Engineer: A glycine, with no side chain at all, sits in a helix at the site on our target, the antitoxin Xre/MbcA/ParS-like toxin-binding domain-containing protein from Sphingobium.

The target sequence is: MARQSGRFSSGPRLSPEQAARQGRISQIVIARLGATAAIDFLNGYDEKLGGRPLELAINSVEGLRAVEERLEDQANA

The starting minibinder, 83 residues long, is: MSRREARRLRRILRRALREIRREIREEIAREKGIPPEEVEEPPSGNEMLVDAAPDDALEFLFEALSADNPDFKRRVRELLAQQ

Predicted starting complex, target first:
């Protein structure tokens, strides 16, 4: 399936910190939701977060924390 | 996608993620001037997702990871080309 969104980066790798956050949030989400639900959550848009969880976590430490808190809210609901 | 195609894609996704994790670890080691074995392992969550995903979710998982990680997408395409 073709993707419509672009990234401005013409090359490169995520920084070590960004890559670590990607791996970390994936690990947390699979532990909480199981594999199928984790994939759906990470790739979907979350209205309360205002974006895609994977992208938010990669972009900043604050984004990672917001996704973690969102997962806690879902688990407690 | 067939089971044969799914097994191949899963193997390639795992390999791409392992190579990226190793490269990150090696980059950190060079920055700190220590052996890679002494660097804290980067989290393996994406490999766990690939291992646990059903066959029919693998393309969706590839697209999800690729949307935010161009290096992963490029690496998978390179590995697919090697057959």
């Amino acid at each position: 399936m073709a993707r419509q969104s672009g990234r401005f980066s013409s090359g490169p790798r995520l920084s070590p910190e960004q890559a670590a956050r990607q791996g970390r949030i994936s690990q947390i989400v699979i532990a909480r939701l199981g594999a199928t639900a984790a994939i759906d959550f990470l790739n979907g848009y979350d209205e309360k977060l205002g974006g895609r969880p994977l992208e938010l976590a990669i972009n900043s430490v604050e984004g990672l924390r917001a996704v973690e808190e969102r997962l806690e809210d879902q688990a407690n609901a | 996608m067939s089971r044969r195609e799914a097994r191949r894609l899963r193997r390639i996704l795992r390999r791409a993620l392992r190579e990226i994790r190793r490269e990150i670890r090696e980059e950190i080691a060079r920055e700190k001037g220590i052996p890679p074995e002494e660097v804290e392992e980067p989290p393996s969550g994406n490999e766990m997702l690939v291992d646990a995903a059903p066959d029919d979710a693998l393309e969706f998982l590839f697209e999800a990871l690729s949307a935010d990680n161009p290096d992963f997408k490029r690496r998978v395409r390179e590995l697919l080309a090697q057959q």

How do they meet?

Analyst: That glycine is the target's Gly23, and the binder's loop residue Pro43 lies against it. Binder helix 1 covers target Pro16, helix 2 runs along target Gln22 to Ile30, and helix 3 reaches from target Ile39 to Arg52. The structures are predicted, and every effect we discuss is computed from them, not measured.

Engineer: Binder Met48, in helix 2, rests against target Gln27. Where does Met48Ala land relative to the reference, our best design so far?

Analyst: Below it in the prediction, with no reliable placement on the target. Alanine probably cannot cover the surface that methionine reaches, so Met48 stays.

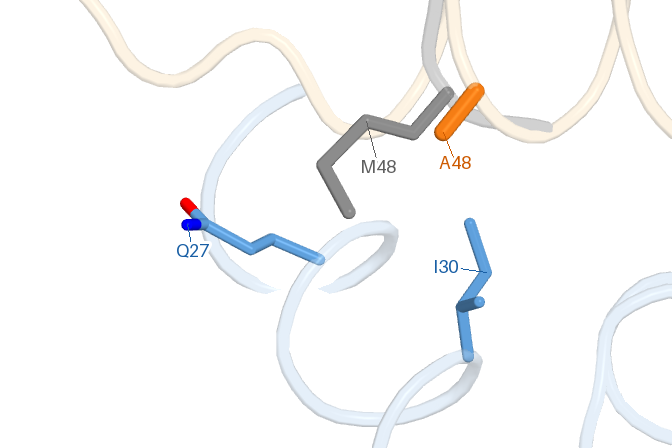
Met48Ala beside target Gln27 and Ile30, with the old side chain gray, the new one orange and target residues blue. The close-ups each come from a single predicted structure, whose polar contacts are dashed; the text goes by what most predictions agree on, which may be fewer bonds.

Engineer: Binder Glu63, in helix 3, has no steady partner on the target. If we make Glu63Asp, do we lose affinity?

Analyst: No, predicted affinity is kept. Aspartate finds no partner either, which likely explains why shortening the acid matters little. The reference is unchanged.

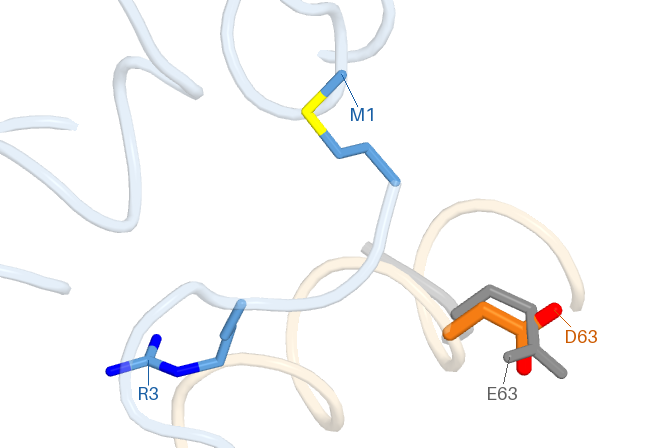
Glu63Asp, with target Met1 and Arg3.

Engineer: Binder Ala52, in helix 2, grazes target Ile30 and Ala35. In helix 3, Ala64 meets target Asn43, while Asp68 forms a salt bridge with target Arg52 and lies against Glu55 and Ile58. Does Ala52Thr/Ala64Asn/Asp68Lys cost us anything in binding?

Analyst: Yes, predicted binding drops, and the variant is set aside. Its placement is uncertain. Putting a positive charge near target Arg52 is a plausible cause, but the three swaps cannot be separated.

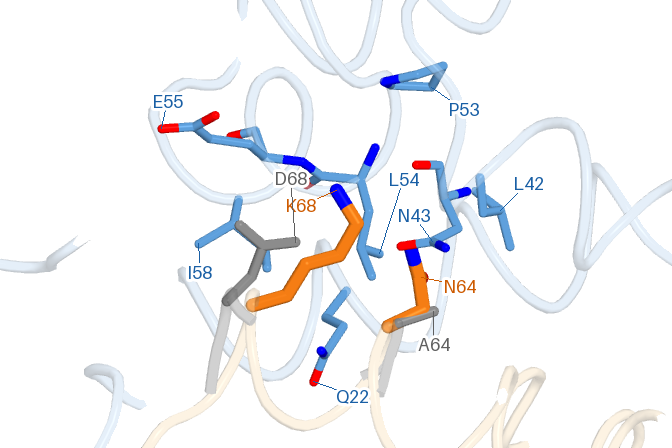
Asp68Lys and Ala64Asn laid onto the earlier design's pose, near target Asn43, Glu55 and Ile58.

Engineer: Binder Arg75, in helix 4, makes no lasting contact. What happens to binding with Arg75Lys?

Analyst: It probably stays level, by the prediction. Lysine keeps the charge and also stays free of the target. A salt bridge appears between binder Asp71 and target Arg13 without evident benefit, and the reference keeps Arg75.

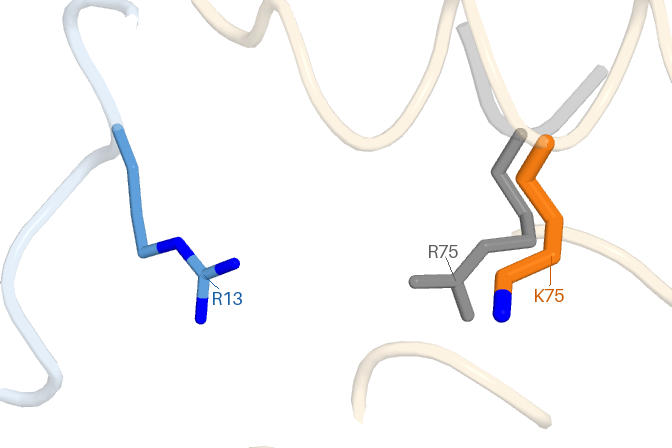
Arg75Lys, with target Arg13.

Engineer: The binder's loop residue Pro43 nestles against target Ala20, Gly23 and Arg24. Is Pro43Lys harmful or helpful to the complex?

Analyst: Harmful, as modelled, and no dependable arrangement emerges. Proline's compact ring may hold the loop in shape, whereas lysine is flexible and would bring like charge toward target Arg24. Proline stays.

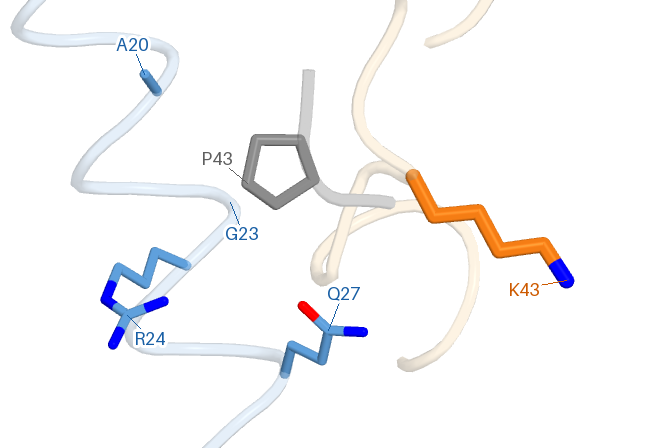
Pro43Lys, with target Ala20, Gly23, Arg24 and Gln27.

Engineer: Binder Gly45, in helix 2, just brushes target Gly23, Ser26 and Gln27. Where does Gly45Glu land relative to the reference?

Analyst: It is predicted below it, so glycine remains. There is no trustworthy fit to inspect, but two facing glycines let helices approach closely, and a side chain probably gets in the way.

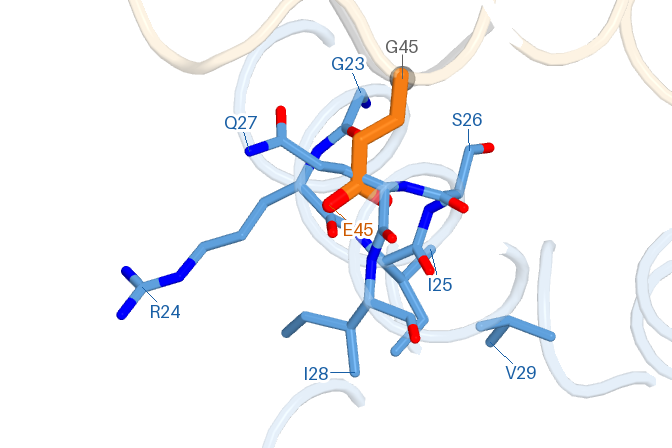
Gly45Glu laid onto the earlier design's pose, beside target Gly23, Ser26 and Gln27.

Engineer: Next door, binder Asn46 hydrogen-bonds to target Gln22 and Ser26. If we make Asn46Thr, do we lose affinity?

Analyst: No, we gain a great deal of predicted affinity, and this becomes the reference. Threonine only skims target Gln22, Gly23 and Ser26. Both hydrogen bonds go, as does one from binder Asn69 to target Gln22, while binder Leu49 shifts from target Ser26 to Ile39. These contacts do not readily explain the gain, though a shorter side chain may let the helix settle better.

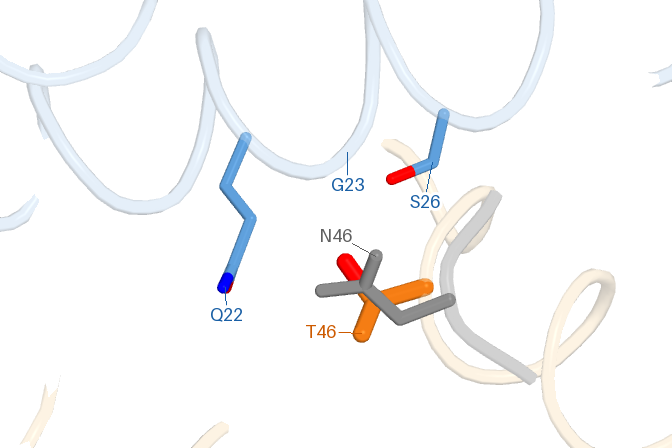
Asn46Thr, with target Gln22, Gly23 and Ser26.

Engineer: Binder Phe60, in helix 3, now makes only glancing contact with target Ile39 and Asn43. Does Phe60Glu cost us any binding?

Analyst: No, computed binding rises sharply, and Glu60 joins Thr46 in the reference. Glutamate lies against target Ile39, but also near the like charge of target Asp40, and binder Pro43 loosens from target Ala20 and Gly23. The contacts leave this gain unexplained. Perhaps a polar residue suits a spot where the aromatic ring has little to cover.

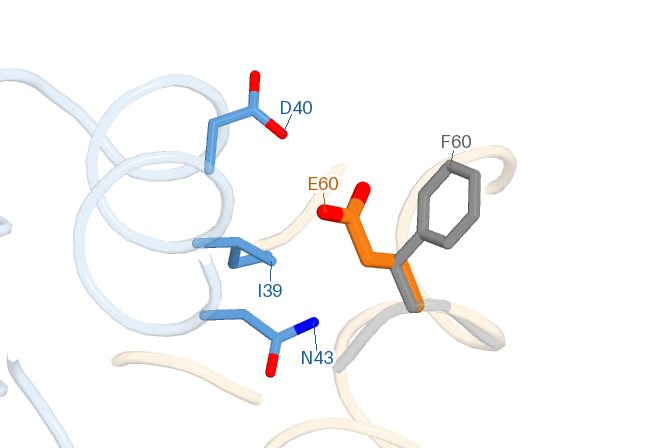
Phe60Glu, with target Ile39, Asp40 and Asn43.

Engineer: Binder Ala57, also in helix 3, scarcely reaches target Ile39. What happens to binding with Ala57Met?

Analyst: It is expected to deteriorate badly, so the swap is dropped. The binder has no convincing placement. A long nonpolar side chain may be a poor match for the nearby polar target residues Thr36 and Asp40.

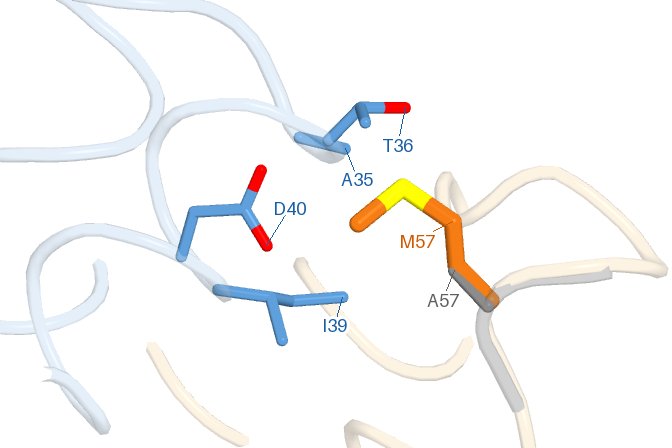
Ala57Met laid onto the earlier design's pose, near target Thr36, Ile39 and Asp40.

Engineer: In helix 1, binder Glu27 forms a salt bridge with target Arg13 and leans on Pro16. Is Glu27Ala harmful or helpful?

Analyst: Very harmful in the prediction. Alanine holds no steady contact, and binder Ala64 loses its backbone hydrogen bond to target Arg52. Renewed packing by binder Pro43 does not compensate. The charge pair probably anchors helix 1, and Glu27 stays.

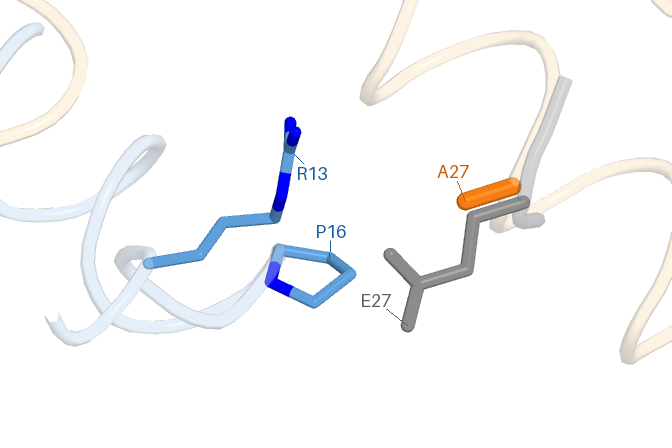
Glu27Ala, with target Arg13 and Pro16.

Engineer: Binder Ile28, in helix 1, sits on target Pro16, while binder Ala52 and Ala57 graze target Ala35 and Ile39, respectively. Where does Ile28Met/Ala52Leu/Ala57Gln land?

Analyst: Above the reference, as computed, and all three swaps carry forward. Met28 keeps the contact with target Pro16, and Leu52 lightly touches target Ile30 and Ala35. Gln57 lies along target Thr36 and Ile39, hydrogen-bonding to the Thr36 backbone and to Asp40. Its amide can make bonds that methionine's side chain cannot, which may explain the contrast with Ala57Met. But the binder's loop also gains packing, its Leu49 loses some, and no single swap can take the credit.

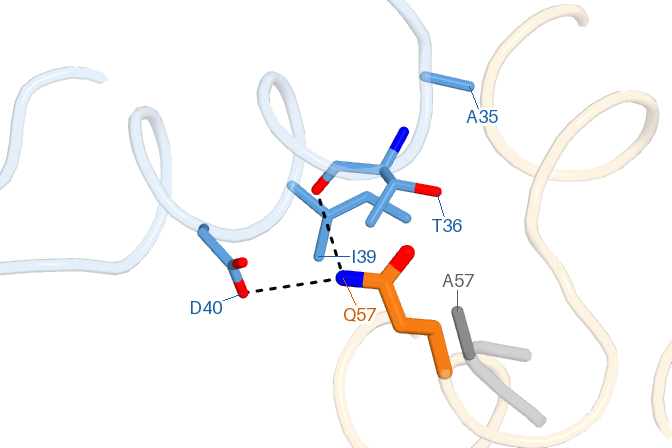
Ala57Gln, with target Ala35, Thr36, Ile39 and Asp40.

Engineer: In this reference, binder Pro43 covers target Ala20, Gly23 and Arg24. If we make Pro43Ile, do we lose affinity?

Analyst: Yes, predicted affinity falls steeply. The binder docks differently, with Ile43 against target Pro12, Leu14, Leu54, Glu55 and Ile58, and a backbone hydrogen bond to target Arg52. Since charged and nonpolar replacements both do worse, proline's shape is probably what matters, and it is retained.

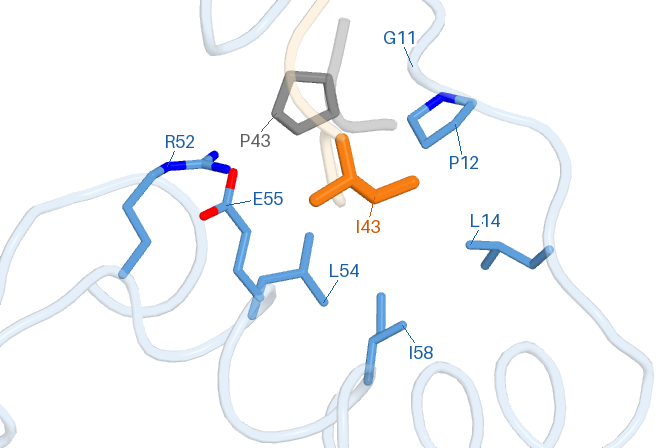
Pro43Ile with the old binder laid onto the new pose, near target Pro12, Leu14, Arg52 and Leu54.

Engineer: In helix 3, binder Leu65 skims target Gln22 and Leu54, and Asp68 still pairs with target Arg52. In helix 4, Pro70 rests on target Pro12. Does Leu65Ala/Asp68Trp/Pro70Trp cost us anything?

Analyst: Yes, much of the modelled binding is lost, and the reference stands. No clear docking emerges. Removing the acid, adding two bulky rings and trimming the leucine could each contribute.

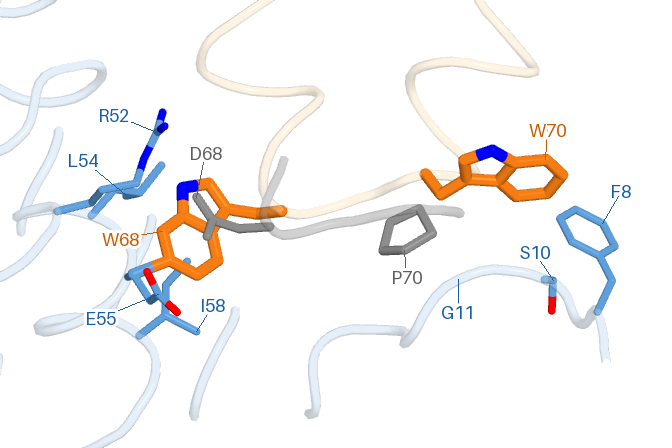
Asp68Trp and Pro70Trp, with target Phe8, Arg52, Glu55 and Ile58.

Engineer: Binder Arg30, in helix 1, brushes the target's loop at Gln4, Ser5 and Gly6. What happens to binding with Arg30Lys?

Analyst: It is expected to stay about level. Lysine makes no persistent contact, suggesting those light touches add little. The reference keeps arginine.

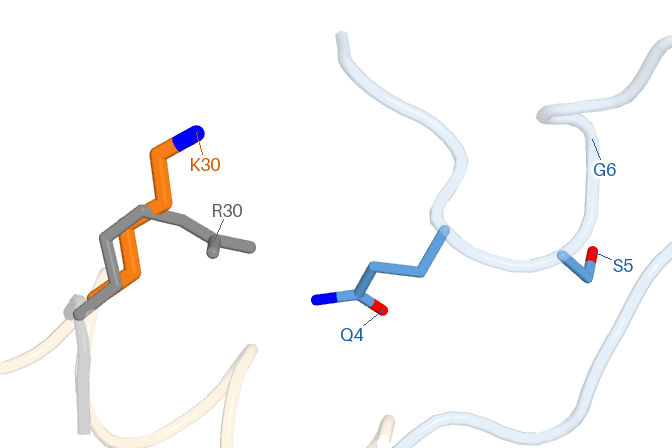
Arg30Lys, with target Gln4, Ser5 and Gly6.

Engineer: Binder Glu31, in helix 1, has no steady contact. In helix 2, Leu49 presses on target Ser26 and Ile30, and Leu52 grazes target Ile30 and Ala35. Is Glu31Tyr/Leu49Thr/Leu52Ile harmful or helpful?

Analyst: Strongly harmful, by the prediction, so it is not kept. The binder sits differently: Thr49 meets target Ile30, Ala35 and Ile39, Ile52 meets target Ser26, Gln27 and Ile30, and Tyr31 finds no partner. Two side chains that branch near the backbone may unsettle helix 2, though no swap is isolated.

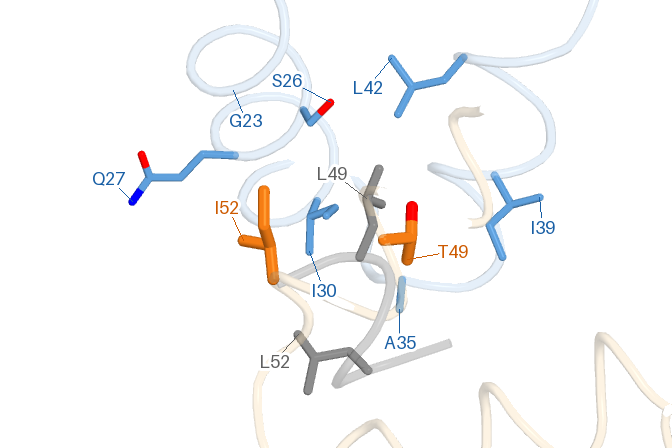
Leu49Thr and Leu52Ile, with target Ser26, Gln27, Ile30, Ala35 and Ile39.

Engineer: Binder Gly45 now shares a backbone-to-backbone hydrogen bond with target Gly23. Where does Gly45Phe land relative to the reference?

Analyst: Far below it in the prediction, without a credible placement. As with glutamate, there is probably no room for a side chain between the helices. Glycine stays.

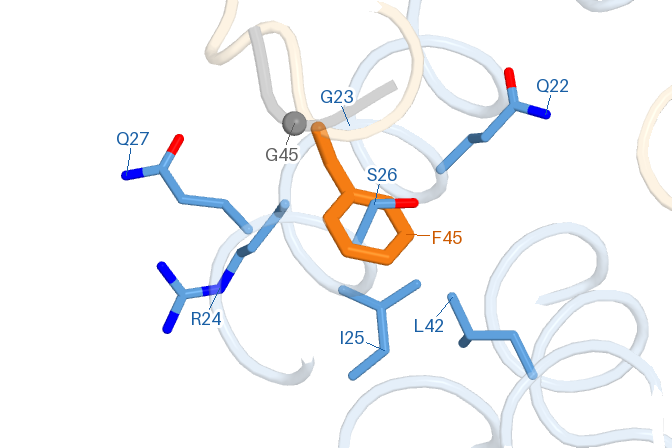
Gly45Phe laid onto the earlier design's pose, beside target Gln22, Gly23, Ser26 and Gln27.

Engineer: Which design comes out best overall?

Analyst: The one carrying Ile28Met/Asn46Thr/Ala52Leu/Ala57Gln/Phe60Glu, predicted to bind far better than the start.

Its sequence is: MSRREARRLRRILRRALREIRREIREEMAREKGIPPEEVEEPPSGTEMLVDLAPDDQLEELFEALSADNPDFKRRVRELLAQQ

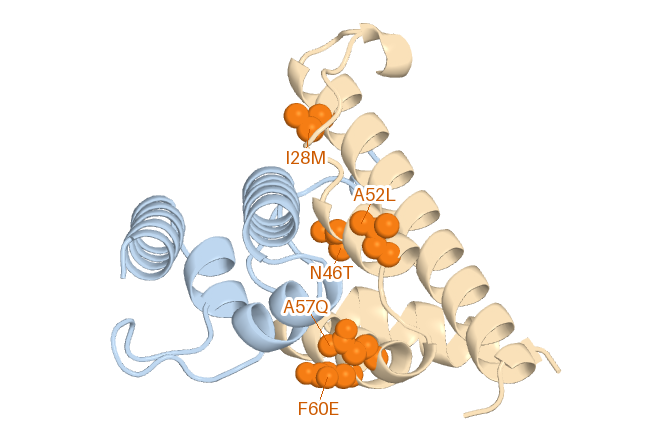
The whole final complex, with the target pale blue, the binder pale orange and the side chains that differ from the start as orange spheres.

Engineer: So what does this target want from a binder?

Analyst: The predictions favor a close approach to target Gly23, with proline at binder position 43, glycine at 45 and threonine over asparagine at 46. Beside them, the binder's nonpolar Met48 and Leu49 cover target Ser26, Gln27 and Ile30. They also favor an acid at binder position 27, facing target Arg13, and glutamate over phenylalanine at 60. Binder Gln57, bonding to target Thr36 and Asp40, and binder Asp68, pairing with target Arg52, look useful too, although their support, like that for Leu49, comes from combined swaps.

In the binder, the predictions argue against adding a side chain at 45, replacing Pro43, cutting Glu27 or Met48 back to alanine, or placing methionine at 57. Conservative swaps at 30, 63 and 75, which hardly engage the target, are expected to change little.